Designing an antibody Fv against mouse CEACAM5

How does a binder cover a surface where hydrophobic side chains lie beside negative charges? Burying the former is favorable, but a carboxylate taken out of water needs a new polar partner. This is the problem posed by our site on the Ig-like V-type domain of the mouse cell adhesion molecule CEACAM5.

The target sequence is: GESVLLLVHNLPKNLQSLFWYKGVIAEEKSELIQHIIATSSSLPGPAHSGRETVYSNGSLLLQRVMQNDTGFYTLLTMSTDLKDEIAHVQLQ

The starting Fv is: VH: QVQLVQSGAEVKKPGASVKVSCKGSGYNVEVSSIHWVRQAPGQRLEWIGEIELLYGEPKYNQKFKGRVTLTVDISASTAYMELSSLRSEDTAVYYCARSINHGLLSIWGQGTLVTVSS VL: DVVMTQSPLSLPVTPGEPASISCRSSQSLEYIPGKNKLNWYLQKPGQSPQLLIYGASIRQSGVPDRFSGSGSGTDFTLKISRVEAEDVGVYYCMQSYESPYTFGQGTKVEIK

Binder residues carry the prefix H: for the heavy chain or L: for the light chain, and residues without a prefix belong to the target. Numbering is sequential along each chain. Every structure and every effect on binding described here comes from a computational model's assessment of the interface, and none is measured. Each step makes one or more replacements in the running best, which at first is the starting design, and is compared with it.

We begin with H:N28R in CDR-H1, which is predicted to impair binding. The asparagine only grazes D84 and I86 of the target. The arginine lies against E85 and I86 and hydrogen bonds to D84 through its own backbone, while H:I100 gains a contact with L76. These additions do not explain the loss, and a positive charge near acidic residues is evidently no guarantee of a gain. The asparagine stays.

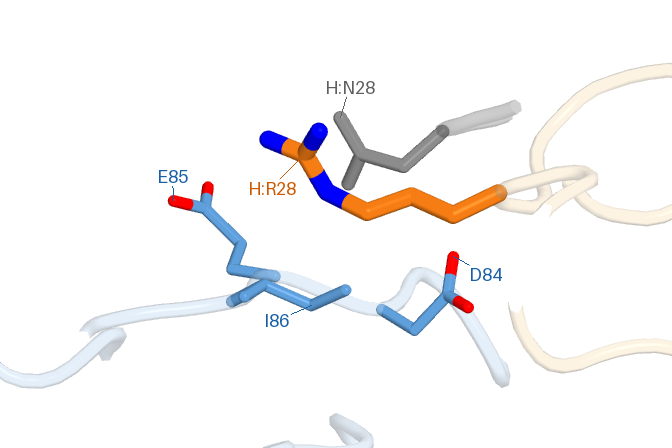
H:N28R beside D84, E85 and I86, with the old side chain in gray, the new one in orange and target residues in blue. Throughout, dashed lines are the polar contacts of just the one model drawn; the text follows the consensus of the predictions, so the two can differ.

The next replacement, H:N101V in CDR-H3, is predicted to improve binding. The asparagine hydrogen bonds to the backbone of A26 and rests on E27, whereas valine lightly touches Y21 and L76. Elsewhere, H:V2 meets K83 and L:I32 meets P46. A small nonpolar side chain may let this part of the loop settle toward the hydrophobic surface, repaying the lost hydrogen bond. This variant becomes the running best.

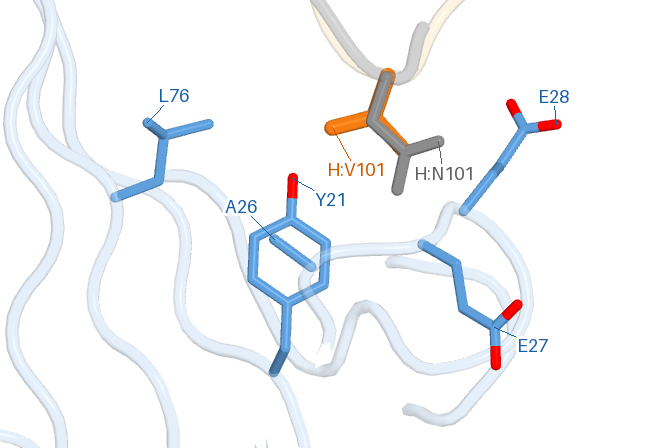
H:N101V with target residues Y21, A26, E27, E28 and L76.

Back in CDR-H1, H:N28T is predicted to be harmless but no help. Threonine turns a glancing contact with D84 into hydrogen bonding that involves both backbone and side chain, while L:S61 loses its packing against T80. The new bonds may do little more than replace bonds to water. The replacement is not kept.

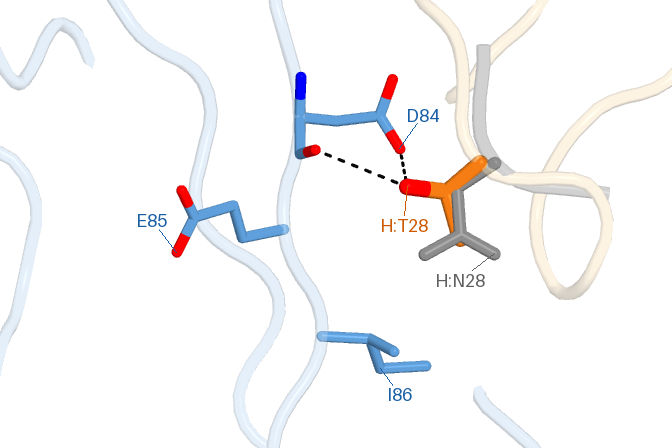
H:N28T with target residues D84, E85 and I86.

In the light chain framework, L:Y54L is predicted to weaken binding greatly. The tyrosine only brushes Q16 and Q34, yet with leucine the model can no longer place the Fv reliably on the target. Such light contacts do not account for so large an effect, though the ring may support the neighboring loops. Tyrosine is retained.

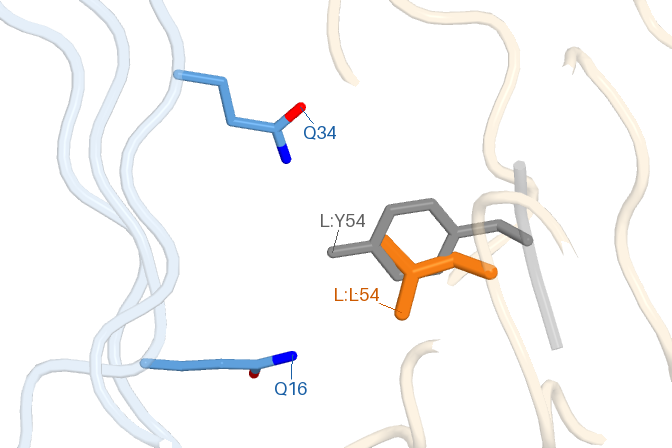
L:Y54L with target residues Q16 and Q34.

With L:K37R in CDR-L1, the Fv is less likely to bind, by the model. Lysine forms a salt bridge with E28, which arginine preserves while also packing against that residue. Further away, L:Y54 gains a hydrogen bond to S17 and the backbone of L:S61 gains one to Q16, but H:E30 leaves I86. The bulkier charged group may shift the fit of the whole interface. Lysine stays.

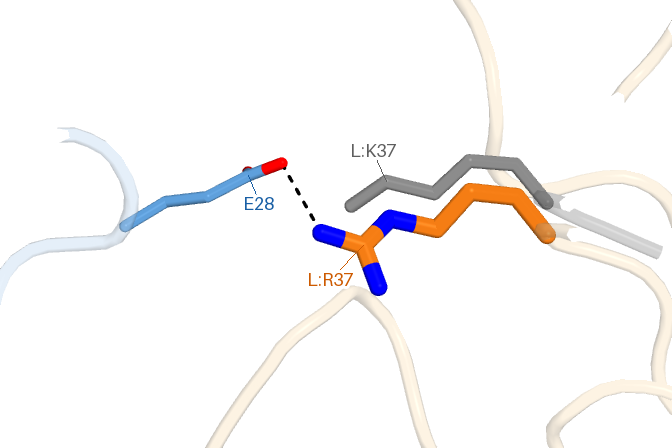
L:K37R beside target residue E28.

At the base of CDR-H3, H:R98S is predicted to be very harmful. Arginine forms a salt bridge with D84, and with serine the model finds no dependable arrangement of the complex. Serine has neither the reach nor the charge to take over, and it may also leave the loop poorly supported. The running best is unchanged.

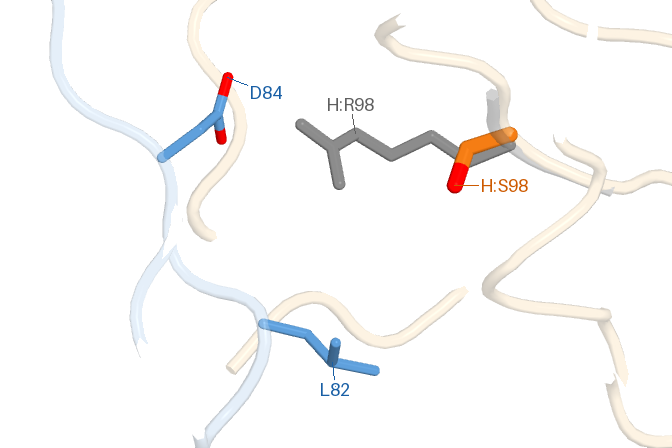
H:R98S near L82 and D84, with the variant laid onto the earlier design's pose.

Another step in CDR-L1, L:K35R, is predicted to strengthen binding. Lysine already pairs with E31, lies against L43 and hydrogen bonds to the backbone of P44. Arginine keeps all of this and adds a hydrogen bond to Q34. In addition, L:Y31 packs against P46 and the backbone of L:S61 bonds to Q16, while H:Y55 loses contact with I25. The broad guanidinium group probably suits a spot with several acceptors in reach, whereas at L:K37 it finds no partner beyond E28. The replacement is carried forward.

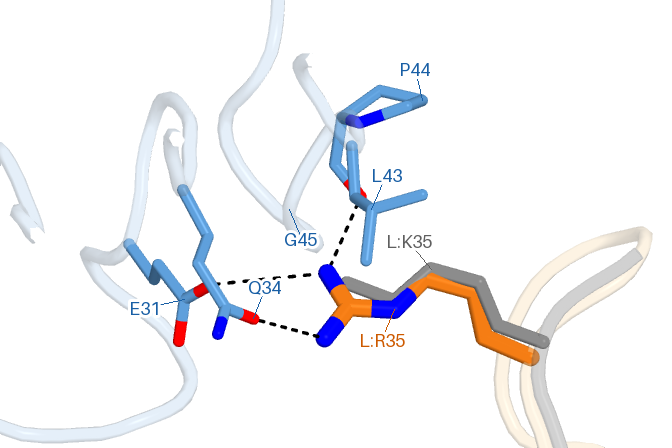
L:K35R with target residues E31, Q34, L43, P44 and G45.

In CDR-H2, H:Y55F leaves predicted binding about the same. Neither ring has a lasting contact with the target in this design, so removing the hydroxyl appears to cost nothing. The running best keeps tyrosine.

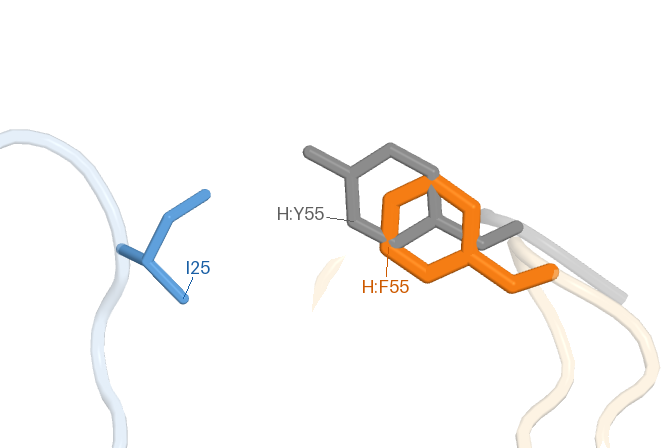
H:Y55F with target residue I25.

The same chemical change in the light chain, L:Y54F, is predicted to impair binding. In the running best, this tyrosine now hydrogen bonds to Q34. Phenylalanine merely grazes that residue, and a new bond from L:Q60 to Q16 does not compensate. Taken with the larger loss for leucine in an earlier design, this suggests that both hydroxyl and ring contribute. Tyrosine stays.

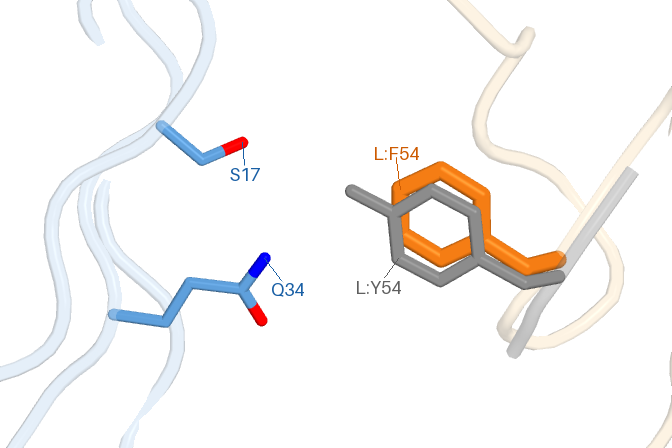
L:Y54F with target residues S17 and Q34.

With L:Q60F in CDR-L2, the Fv is about as likely to bind, by the model. Glutamine skims Q16 and L82. Phenylalanine settles against M78 and L82, and H:V2 also reaches L82. The added nonpolar contact looks suitable, but it brings no clear gain and the replacement is set aside.

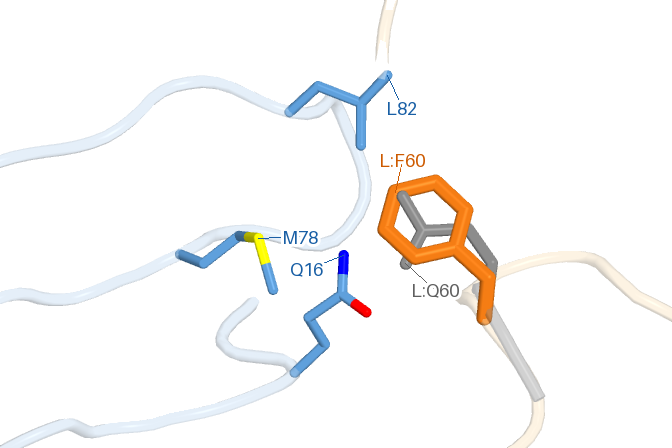
L:Q60F with target residues Q16, M78 and L82.

In CDR-H3, H:I100L is predicted to be harmless. Isoleucine and leucine both lie against L76, M78 and D84, so the branching of the hydrocarbon seems to matter little here. The running best is unchanged.

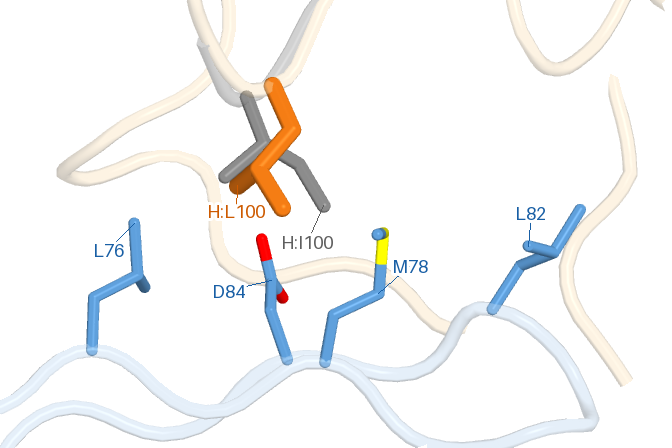
H:I100L with target residues L76, M78, L82 and D84.

The replacement H:G26S in CDR-H1 is predicted neither to strengthen nor to weaken binding. Glycine makes a marginal contact with K83 and serine has no consistent one, although nearby H:N28 gains a hydrogen bond to D84. The position appears peripheral, and glycine remains.

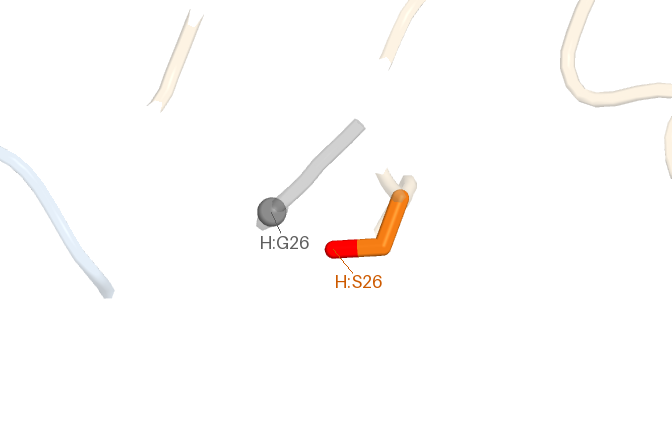
H:G26S, with the old binder laid onto the new pose and no target residue close enough to be drawn.

Shortening a CDR-H3 side chain with H:I107A has little predicted effect on binding. Isoleucine rests against L82, which alanine hardly reaches. Meanwhile H:V2 gains contact with L82, perhaps making up the difference, and L:Y31 loses contact with P46. Alanine is not adopted.

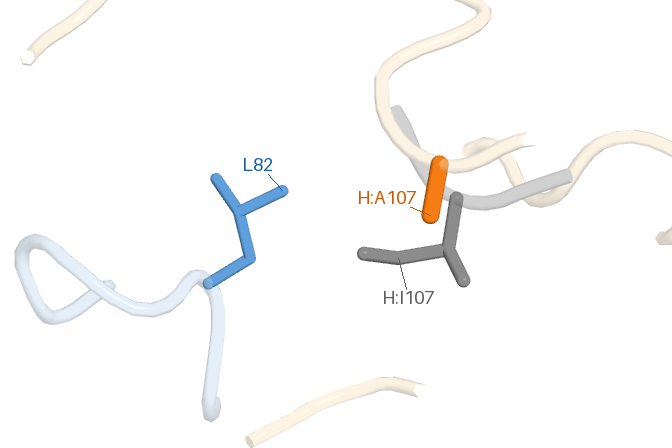
H:I107A beside target residue L82.

In CDR-L2, L:S61H is predicted to be neutral. Both residues sit against Q16 and T80, but the histidine variant lacks the hydrogen bond from its backbone to Q16. There seems to be room for a ring here, with no reward for it. Serine stays.

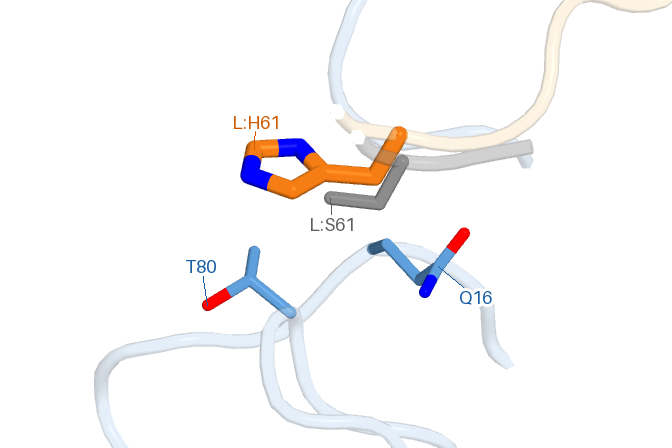
L:S61H with target residues Q16 and T80.

The next step combines H:I107L in CDR-H3 with L:I32V in CDR-L1, and the pair is predicted to improve binding. Each position keeps its partners, L82 for the heavy chain residue and G45 and P46 for the light chain residue. New packing appears elsewhere, between H:V2 and L82 and between L:Y54 and M78. Small changes of shape may let the surfaces fit more closely, but neither replacement can be credited alone. Both enter the running best.

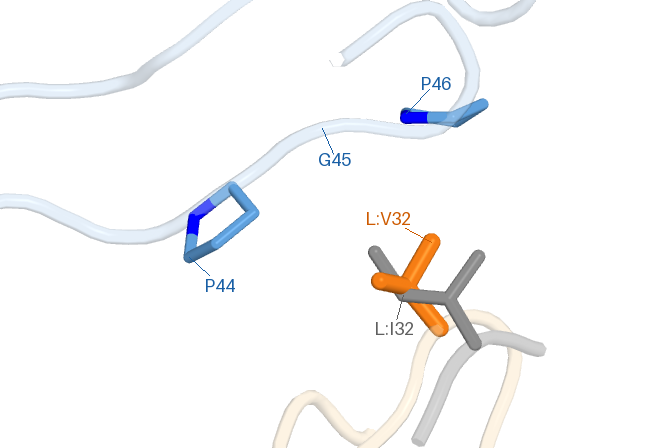
L:I32V, one of the paired replacements, with target residues P44, G45 and P46.

Returning to CDR-L2, L:Q60L makes the Fv no more or less likely to bind, by the model. Glutamine lightly touches Q16, M78 and L82, and leucine only Q16. Neither engages the target firmly, which fits the lack of change. Glutamine is retained.

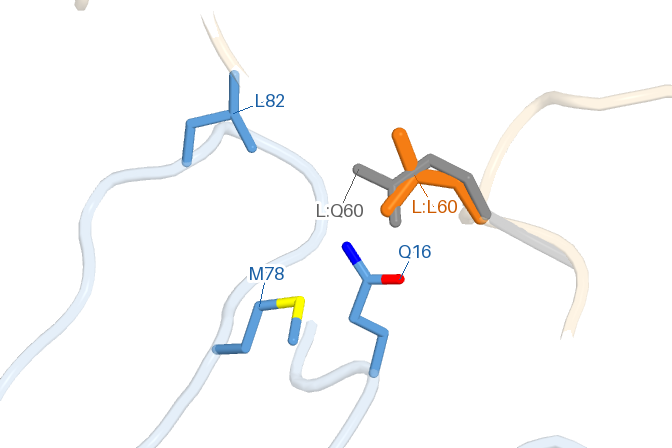
L:Q60L with target residues Q16, M78 and L82.

In CDR-H3, H:I100S is predicted to be helpful. Isoleucine contacts L76 and M78, but it also presses against the charged D84. Serine gives up the hydrophobic contacts, stays against D84 and hydrogen bonds to it. A plausible reading is that a polar partner for this carboxylate is worth more than the lost packing, which also fits the lack of gain with leucine. Serine joins the running best.

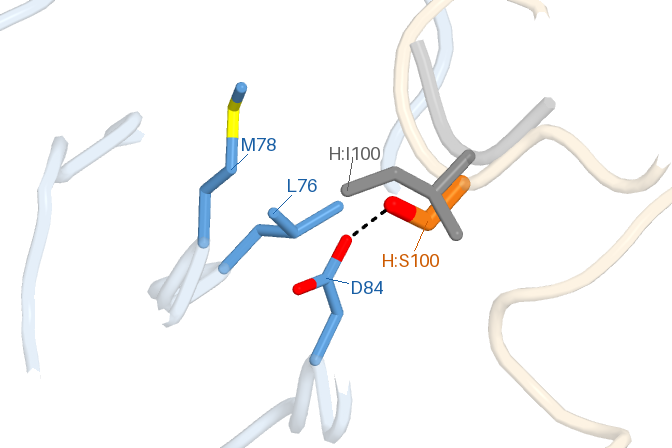
H:I100S with target residues L76, M78 and D84.

Together, L:Q60F in CDR-L2 and L:Y97L in CDR-L3 are predicted to leave binding about the same. Phenylalanine lies firmly against Q16, M78 and L82, which glutamine only brushes, and the CDR-L3 position has no stable target contact before or after. The salt bridge from H:R98 to D84 is lost. Gain and loss may cancel, and the mild result suggests that the arginine contributes more than that bridge alone. Neither replacement is kept.

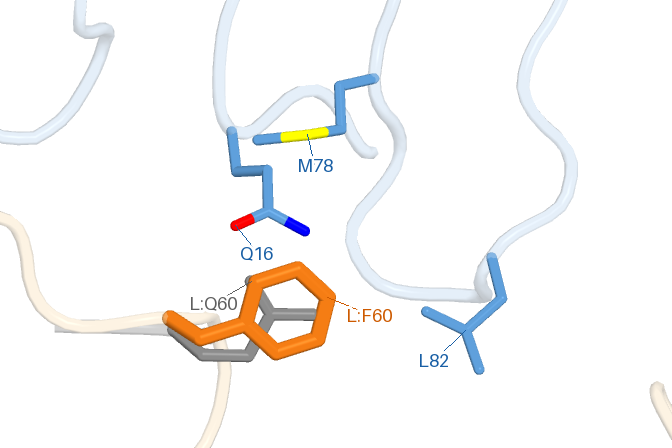
L:Q60F, one of the paired replacements, with target residues Q16, M78 and L82.

The best design overall carries H:I100S, H:N101V, H:I107L, L:I32V and L:K35R. By the model, it is far more likely to bind than the start, and its interface is predicted with confidence.

Its sequence is: VH: QVQLVQSGAEVKKPGASVKVSCKGSGYNVEVSSIHWVRQAPGQRLEWIGEIELLYGEPKYNQKFKGRVTLTVDISASTAYMELSSLRSEDTAVYYCARSSVHGLLSLWGQGTLVTVSS VL: DVVMTQSPLSLPVTPGEPASISCRSSQSLEYVPGRNKLNWYLQKPGQSPQLLIYGASIRQSGVPDRFSGSGSGTDFTLKISRVEAEDVGVYYCMQSYESPYTFGQGTKVEIK

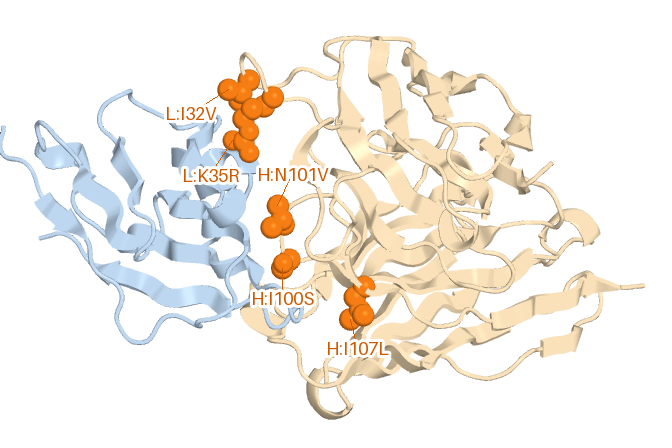
The whole final complex, with the target in pale blue, the binder in pale orange and side chains that differ from the start as orange spheres.

What, then, does this target want from a binder? The predictions favor a well-fitted partner for the acidic residues the Fv covers. D84 takes a long positive side chain at H:R98 and a small hydroxyl at H:S100. E31 takes L:R35, which also reaches Q34 and the backbone of P44. E28 takes the lysine L:K37 and a hydrogen bond from H:H102. The framework tyrosine L:Y54 is favored intact, bonding to Q34 and resting on M78.

For the nonpolar surface, the predictions favor aliphatic side chains of modest size: H:V101 against F19 and L76 and, tested as a pair, H:L107 against L82 with L:V32 against G45 and P46. They argue against shrinking H:R98 to serine, removing the hydroxyl or ring of L:Y54, and placing arginine at H:N28 or L:K37 simply because an acid is near. Larger or more hydrophobic residues at L:Q60 and L:S61 bring no predicted gain, so added contact matters less here than a match between each side chain and its immediate neighbors.